This site on beta-lactamase posed a mixed chemical problem: a binder had to cover nonpolar side chains on short helices and loops while accommodating exposed backbone and charged residues of both signs.

Target sequence: MFKEGSPIAYDAPAELKKWPSLKGERQKDRGPPYMVYNGTLADCVRELMGKPIKGISLYDIMTKPQAAFDQTVLSPGDAAEIAMRKDFPKA

Starting nanobody sequence: QLQLVESGGGLVQAGGSMRLSCAASGSILGDIMGWHRQAPGKQRELVAAIFGGITDYDDSVKGRFTISRDNTKNTVYLQMNSLKVEDTAVYYCAREHFSNGYVTIYWGQGTQVTVSS

Predicted complex (target, then binder):
């Protein structure tokens, strides 16, 4: 959950990773998630949110903590919240 | 504690309209919300999904059904128009919720939709 009103450092480094899956579910015991894209946080959010809804739950964004959030792993839900912010930079 | 409560089902004549509602506990802003249906003797199937402003529909309902949400009320809607007898099913609200590397799917109890000819 993001701290309300806190700025996000959209230029921070980030990676988009995909989990191994079986029947559409993450299979954590089949190894770590694979990097499929890297760039800025904004780039990774745009990349994730451009994917079809089917299968989108297999992805996470890896980044570093910031003032707005303590997590190093952002879920698709976190990405959707970021993408809906008024200050989110459009490509 | 995370509950989904469907409402709005019932009996309707073919060609009619019906609106289903699904009230969720807590914010649905970052969740994948959807409607599934299950007719007698058939497998549960996805009807419509909404996530991050994007919607997706099964081909059998495109142009007739519309999924929408109200993030301030944490409620998802399915507007069903031009209903057909083959739309008769129990309709289930589904919530795919993300929490620190976990993905959890929650289901409502279901609401019956019956379309009479």
């Amino acid at each position: 959950m993001f701290k309300e009103g806190s700025p996000i450092a959209y230029d921070a480094p980030a990676e988009l990773k995909k989990w191994p899956s079986l029947k559409g579910e993450r299979q954590k015991d089949r190894g770590p998630p694979y990097m499929v894209y890297n760039g800025t946080l904004a780039d990774c959010v745009r990349e994730l949110m451009g994917k079809p809804i089917k299968g989108i739950s297999l992805y996470d964004i890896m980044t570093k903590p910031q003032a707005a959030f303590d997590q190093t792993v952002l879920s698709p839900g976190d990405a959707a919240e970021i993408a809906m912010r008024k200050d989110f930079p459009k490509a | 504690q995370l509950q989904l409560v469907e409402s709005g089902g019932g009996l309707v004549q073919a060609g009619g309209s019906m609106r289903l509602s699904c009230a969720a506990s807590g914010s649905i802003l970052g969740d994948i919300m959807g409607w599934h249906r299950q007719a007698p003797g058939k497998q549960r199937e996805l009807v419509a999904a909404i996530f991050g402003g994007i919607t997706d529909y099964d081909d059998s309902v495109k142009g007739r059904f519309t999924i929408s949400r109200d993030n301030t009320k944490n409620t998802v809607y399915l507007q069903m128009n031009s209903l057909k007898v083959e739309d008769t099913a129990v309709y289930y609200c589904a919530r795919e919720h993300f929490s620190n590397g976990y993905v959890t799917i929650y289901w409502g109890q279901g609401t019956q939709v019956t379309v009479s000819s």

All structures and binding effects here were computed, and none was measured. Residues are numbered sequentially along each chain, not by an antibody scheme.

## Candidate 1

Leu29Tyr/Gly30Glu/Ile32Asn changed the binder's CDR1, where Leu29 had rested on target Glu81 and Met84, Gly30 had grazed Gly77 and Glu81, and Ile32 had met Ile56. Predicted binding worsened sharply. No reliable pose emerged, but a carboxylate near target Glu81 and the loss of nonpolar contact were plausible causes.

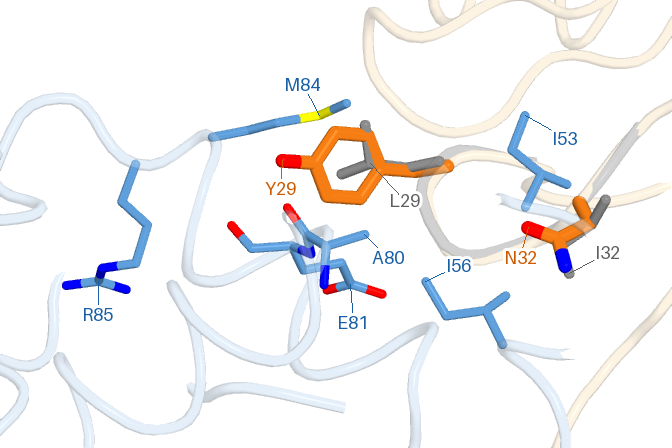
Ile32Asn and Leu29Tyr overlaid on the earlier pose near target Ile56, Glu81 and Met84, with old side chains gray, new ones orange and target residues blue. Dashes in these pictures mark polar contacts in a single prediction; the discussion ignores those that don't recur across predictions.

## Candidate 2

Leu29Ile/Ile54Arg replaced the leucine on target Glu81 and Met84 and a CDR2 isoleucine on target Ile53. The mutant was expected to bind more avidly than the start and became the running best. Ile29 kept the same partners, while Arg54 hydrogen-bonded to the target backbone at Met49, Gly50 and Lys51. Arginine's donors suit exposed carbonyls, though neither edit was tested alone.

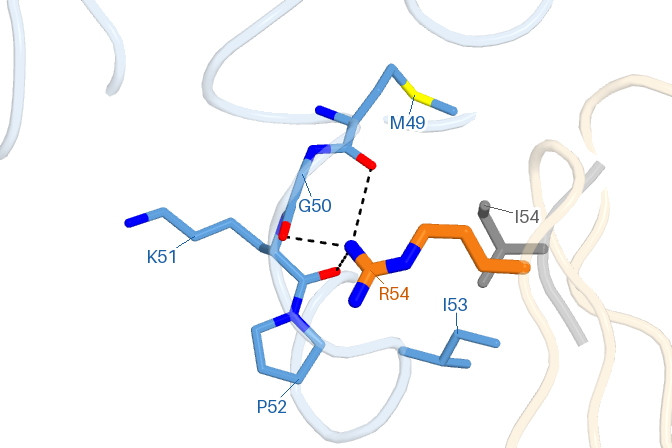
Ile54Arg beside target Met49, Gly50, Lys51 and Ile53.

## Candidate 3

Gly30Phe added a ring where glycine had only brushed target Gly77 and Ala80. The edit raised predicted binding and was carried forward. Phe30 lay against target Gly77, Ala80, Glu81 and Met84, probably covering helix surface left accessible by the small glycine and alanine.

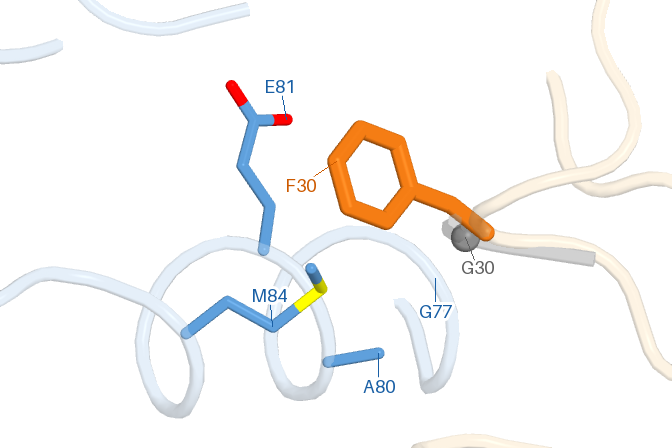
Gly30Phe beside target Gly77, Ala80, Glu81 and Met84.

## Candidate 4

Ile32Val/Asp56Asn/Phe98Tyr altered all three CDRs. Ile32 had touched target Ile56 and Ser57, Asp56 had hydrogen-bonded to the backbone of target Ile53, and Phe98 had covered target Ser57, Ser75, Pro76 and Gly77. Modelled binding worsened greatly. Val32 scarcely reached the target, Asn56 lacked the backbone bond, and Tyr98 traded target Ser57 and Gly77 for a hydrogen bond to Asp60. Any of these losses could have contributed.

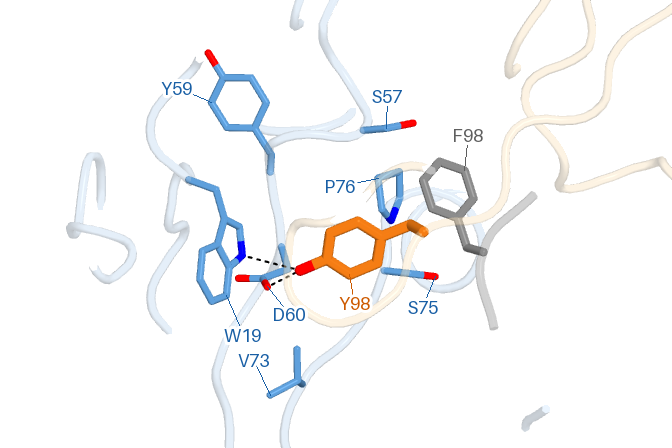
Phe98Tyr among target Ser57, Asp60, Ser75 and Pro76.

## Candidate 5

Asp56Ile removed the CDR2 carboxylate bonded to the backbone of target Ile53. The mutant was predicted to bind less avidly than the running best. The new side chain still touched Ile53 but could not accept a hydrogen bond, which likely explained the decline.

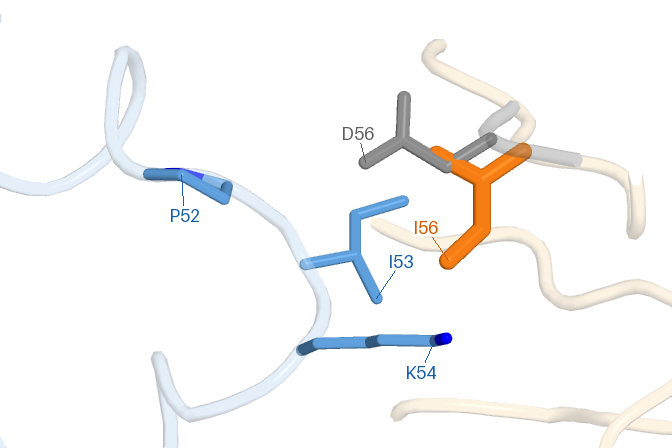
Asp56Ile beside target Pro52, Ile53 and Lys54.

## Candidate 6

Arg54Glu/Tyr102Trp replaced the arginine bonded to the backbone of target Met49 and Lys51, and a CDR3 tyrosine skimming target Lys28. The pair kept computed binding about steady and was not retained. Glu54 lost those bonds, while Trp102 settled against target Trp19, Arg26 and Lys28. Either the effects cancelled or neither mattered much.

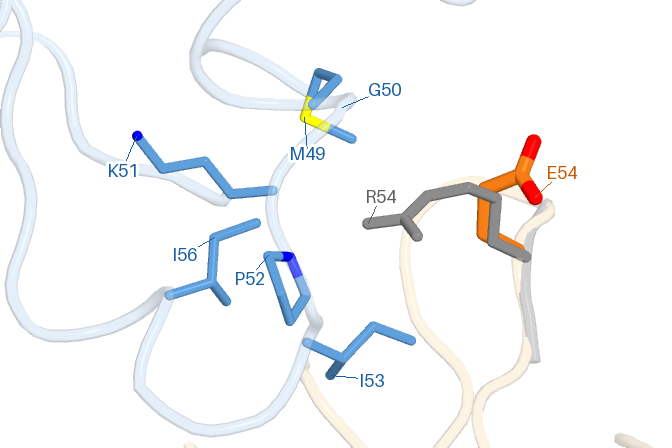
Arg54Glu near target Met49, Lys51 and Ile53.

## Candidate 7

Phe30Tyr added a hydroxyl to the ring on target Gly77, Ala80, Glu81 and Met84. Predicted binding held, and Phe30 stayed. Tyrosine covered the same residues, suggesting that the ring supplied the contact and the hydroxyl added little.

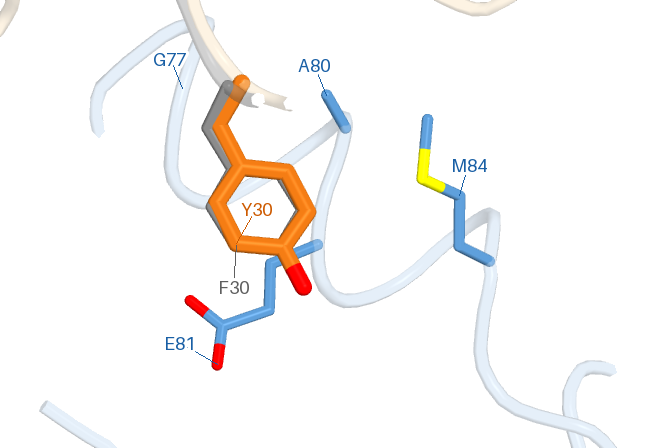
Phe30Tyr against target Gly77, Ala80, Glu81 and Met84.

## Candidate 8

Phe30Asn/Arg54Trp/Asp56Met replaced that ring and both CDR2 side chains bonded to the target backbone at Met49, Lys51 and Ile53. The mutant was expected to bind far less avidly than the running best. It could not be placed with confidence, so blaming the combined loss of ring contact and hydrogen bonds remained an inference.

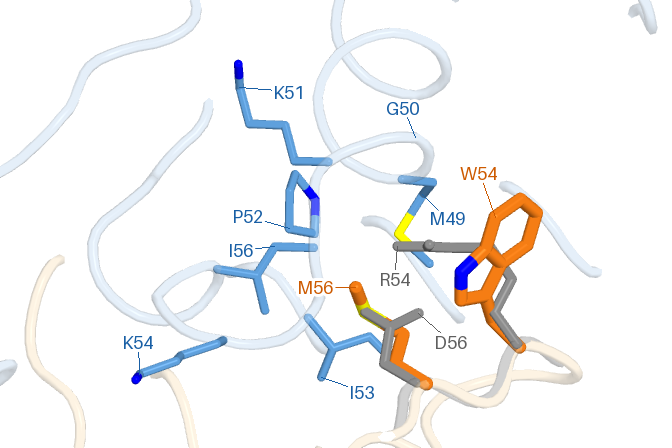
Arg54Trp and Asp56Met overlaid on the earlier pose near target Met49, Lys51 and Ile53.

## Candidate 9

Phe30Lys/Phe98Tyr/Ile105Glu changed the two rings meeting target Gly77 and a CDR3 isoleucine that just reached target Glu25. These edits lowered predicted binding steeply. Lys30 formed a salt bridge with target Asp78 but left Ala80 and Met84, Tyr98 again bonded to target Asp60, and Glu105 approached the like charge of target Glu25. The new polar bonds apparently could not offset lost packing and repulsion.

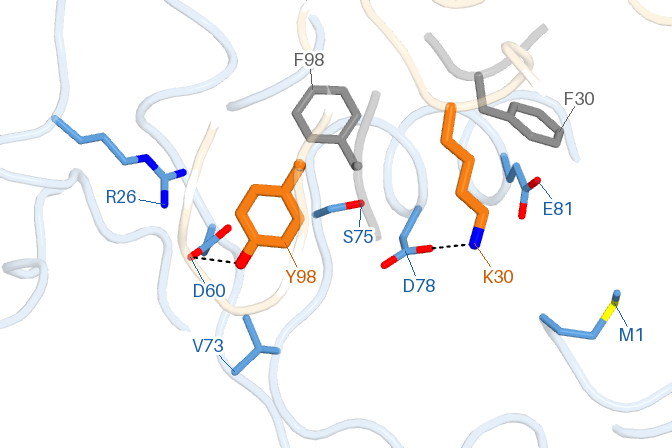
Phe98Tyr and Phe30Lys near target Arg26, Asp60, Asp78 and Glu81.

## Candidate 10

Arg54Glu/Phe98Asn exchanged the arginine bonded to target Met49 and Lys51 and the ring over target Ser57 and Ser75 through Gly77. Computed binding worsened greatly. Asn98 hydrogen-bonded to target Asp60 and the backbone of Ser57 and Tyr59, but packed only against Pro76, and binder positions 54 and 56 lost their backbone bonds. Since Glu54 had been tolerated in candidate 6, the missing ring was the likelier cause.

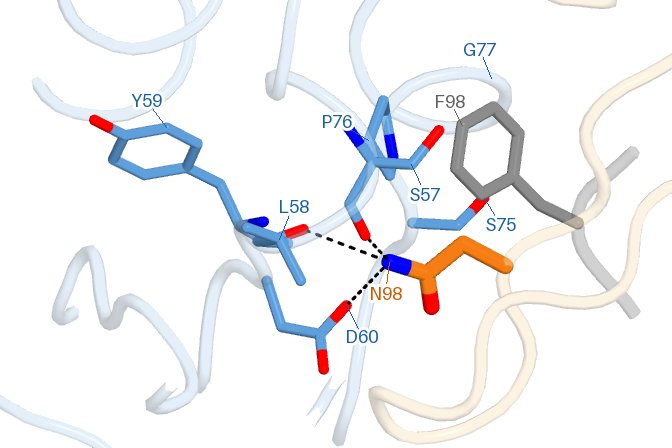
Phe98Asn among target Ser57, Tyr59, Asp60 and Pro76.

## Candidate 11

Asp56Glu lengthened the acid bonded to the backbone of target Ile53. The mutant was predicted to bind much as the running best did and was set aside. Glu56 preserved the bond and also touched target Pro52, suggesting that the carboxylate mattered more than its reach.

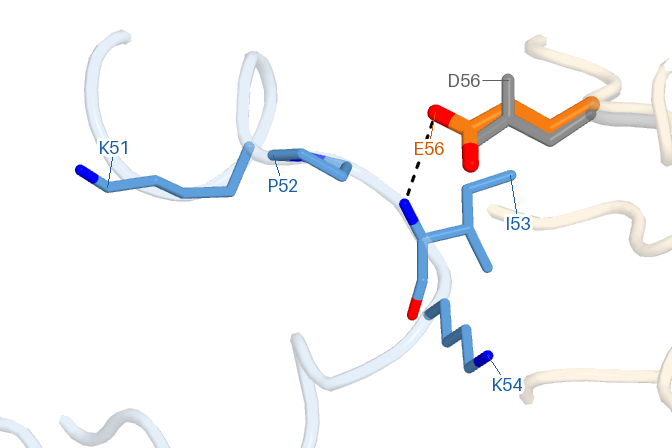
Asp56Glu beside target Pro52 and Ile53.

## Candidate 12

Phe30Gly/Arg54Ser removed the ring on target Ala80 and Met84 and the arginine bonded to target Met49 and Lys51. The pair left modelled binding about steady and was not kept. Gly30 made only glancing contact, while Ser54 and binder Ile32 rested on target Ile53. The contacts did not explain this tolerance, but neither old side chain appeared indispensable.

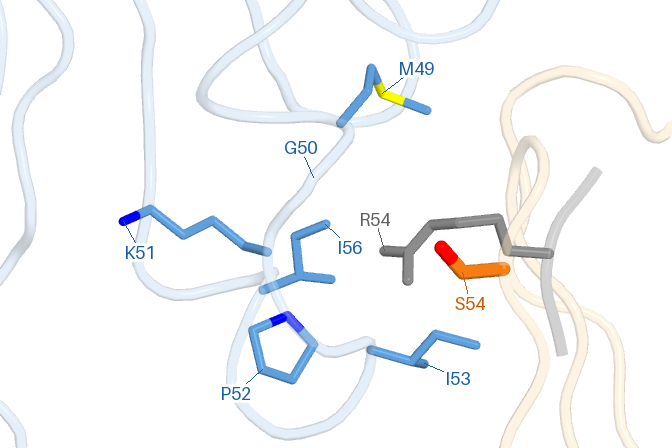
Arg54Ser near target Met49, Lys51 and Ile53.

## Candidate 13

Phe51Glu put an acid in place of the CDR2 ring nestled among target Met49, Ile53, Ile56, Pro76 and Ala80. Predicted binding worsened drastically, with no dependable pose. Burying a charge in this nonpolar patch would probably strip away its water without supplying a partner.

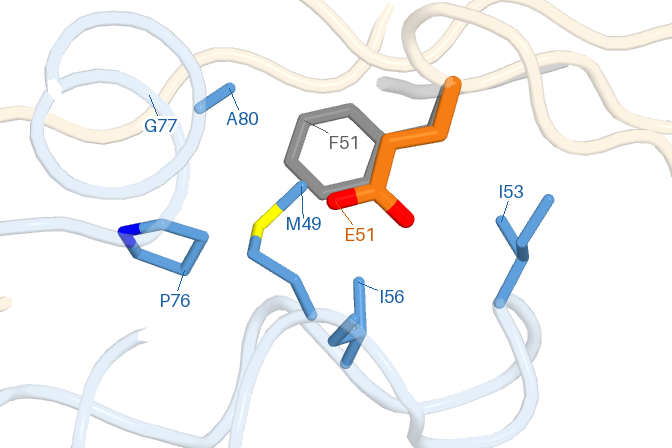
Phe51Glu overlaid on the earlier pose among target Met49, Ile53, Ile56, Pro76 and Ala80.

## Candidate 14

Phe30Tyr/Ala49Phe modified the ring on target Ala80 and Met84 and enlarged a CDR2 alanine touching target Ile53. The mutant was expected to bind less avidly than the running best. Tyr30 kept the ring's contacts, while Phe49 reached target Lys54, which binder Leu46 no longer touched. Because Phe30Tyr alone had been neutral, crowding at position 49 was the likely cause.

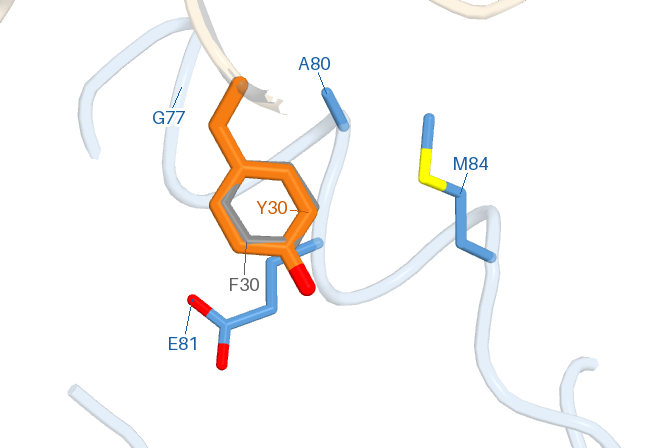
Phe30Tyr beside target Gly77, Ala80, Glu81 and Met84.

## Candidate 15

Glu96Leu/Tyr102Val replaced a CDR3 glutamate hydrogen-bonded to target Ser57 and the tyrosine grazing target Lys28. The edits kept predicted binding roughly level and were not adopted. Leu96 lost the bond and Val102 made no lasting contact, suggesting that neither original interaction contributed much.

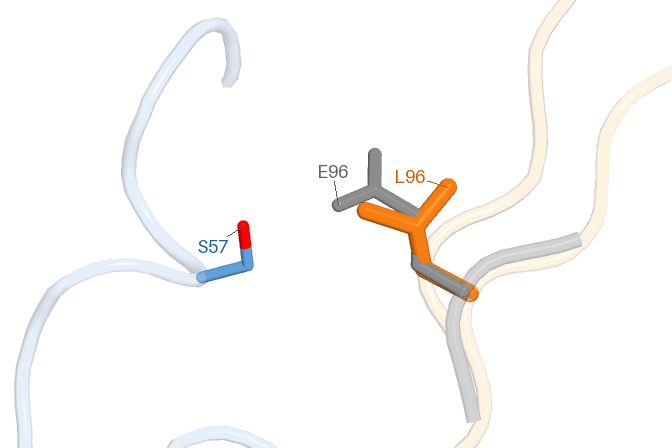
Glu96Leu beside target Ser57.

## Candidate 16

Phe30Lys/Phe98Asn replaced both rings around target Gly77 with polar side chains. Modelled binding worsened sharply. Lys30 formed salt bridges with target Asp78 and Glu81, and Asn98 bonded to the backbone of target Ser57. These bonds, made in competition with water, seemed a poor exchange for aromatic packing.

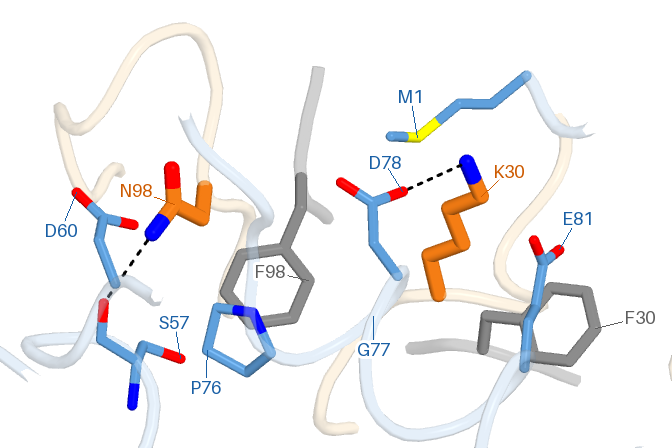
Phe30Lys and Phe98Asn near target Ser57, Pro76, Asp78 and Glu81.

## Candidate 17

Asp56Glu/Tyr102Asp/Ile105Thr changed the acid bonded to target Ile53 and two residues lightly touching target Lys28 and Glu25. The mutant was predicted to bind more avidly than the running best and replaced it. Glu56 kept the backbone bond, Asp102 formed a salt bridge with target Lys28, and Thr105 had no persistent contact. As Asp56Glu alone had been neutral, the salt bridge was a plausible explanation, though it was never isolated.

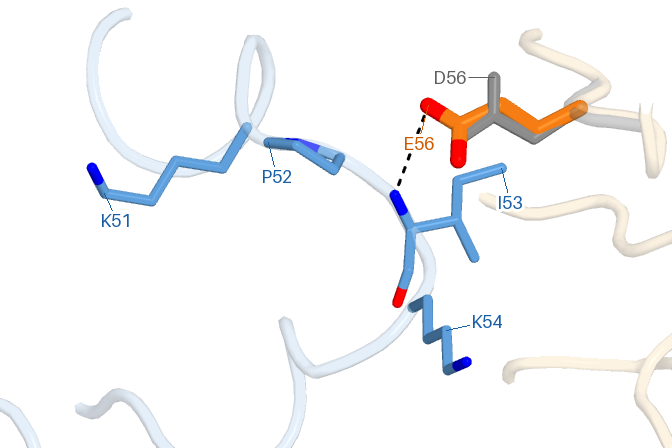
Asp56Glu near target Lys51, Pro52, Ile53 and Lys54.

## What the predictions favored

Candidate 17 was the overall best, carrying Leu29Ile/Gly30Phe/Ile54Arg/Asp56Glu/Tyr102Asp/Ile105Thr. Its interface was modelled confidently, and its predicted binding was far better than the start's.

Final sequence: QLQLVESGGGLVQAGGSMRLSCAASGSIIFDIMGWHRQAPGKQRELVAAIFGGRTEYDDSVKGRFTISRDNTKNTVYLQMNSLKVEDTAVYYCAREHFSNGDVTTYWGQGTQVTVSS

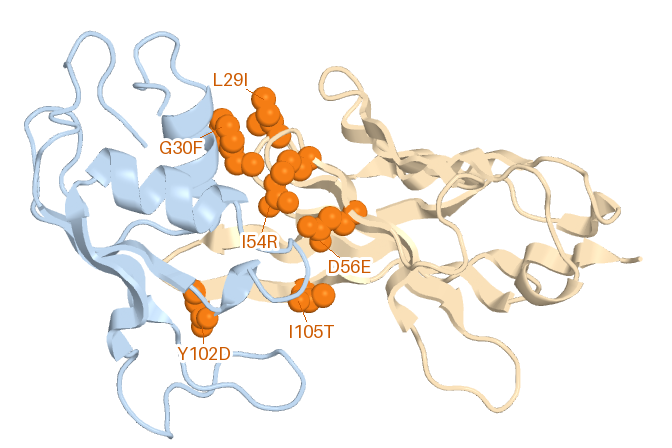
The final complex, with the target pale blue, the binder pale orange and side chains differing from the start as orange spheres.

The predictions favored an aromatic core, with binder Phe51 in the target's nonpolar patch and Phe98 over target Pro76 and Gly77. Phenylalanine or tyrosine suited binder position 30, although glycine was tolerated alongside Ser54. Around this core, they favored a small residue at 49, a carboxylate at 56 for the backbone of target Ile53, and probably an acid at 102 facing target Lys28. Arginine fitted binder position 54 but appeared replaceable.

Weaker predicted binding accompanied a charge at binder position 51, bulk at 49 and loss of the acid at 56. It also followed every combination that replaced Ile32 or Phe98 or put a polar, nonaromatic side chain at 30, though those edits were never tested singly. New polar bonds looked useful only where the nonpolar core stayed intact.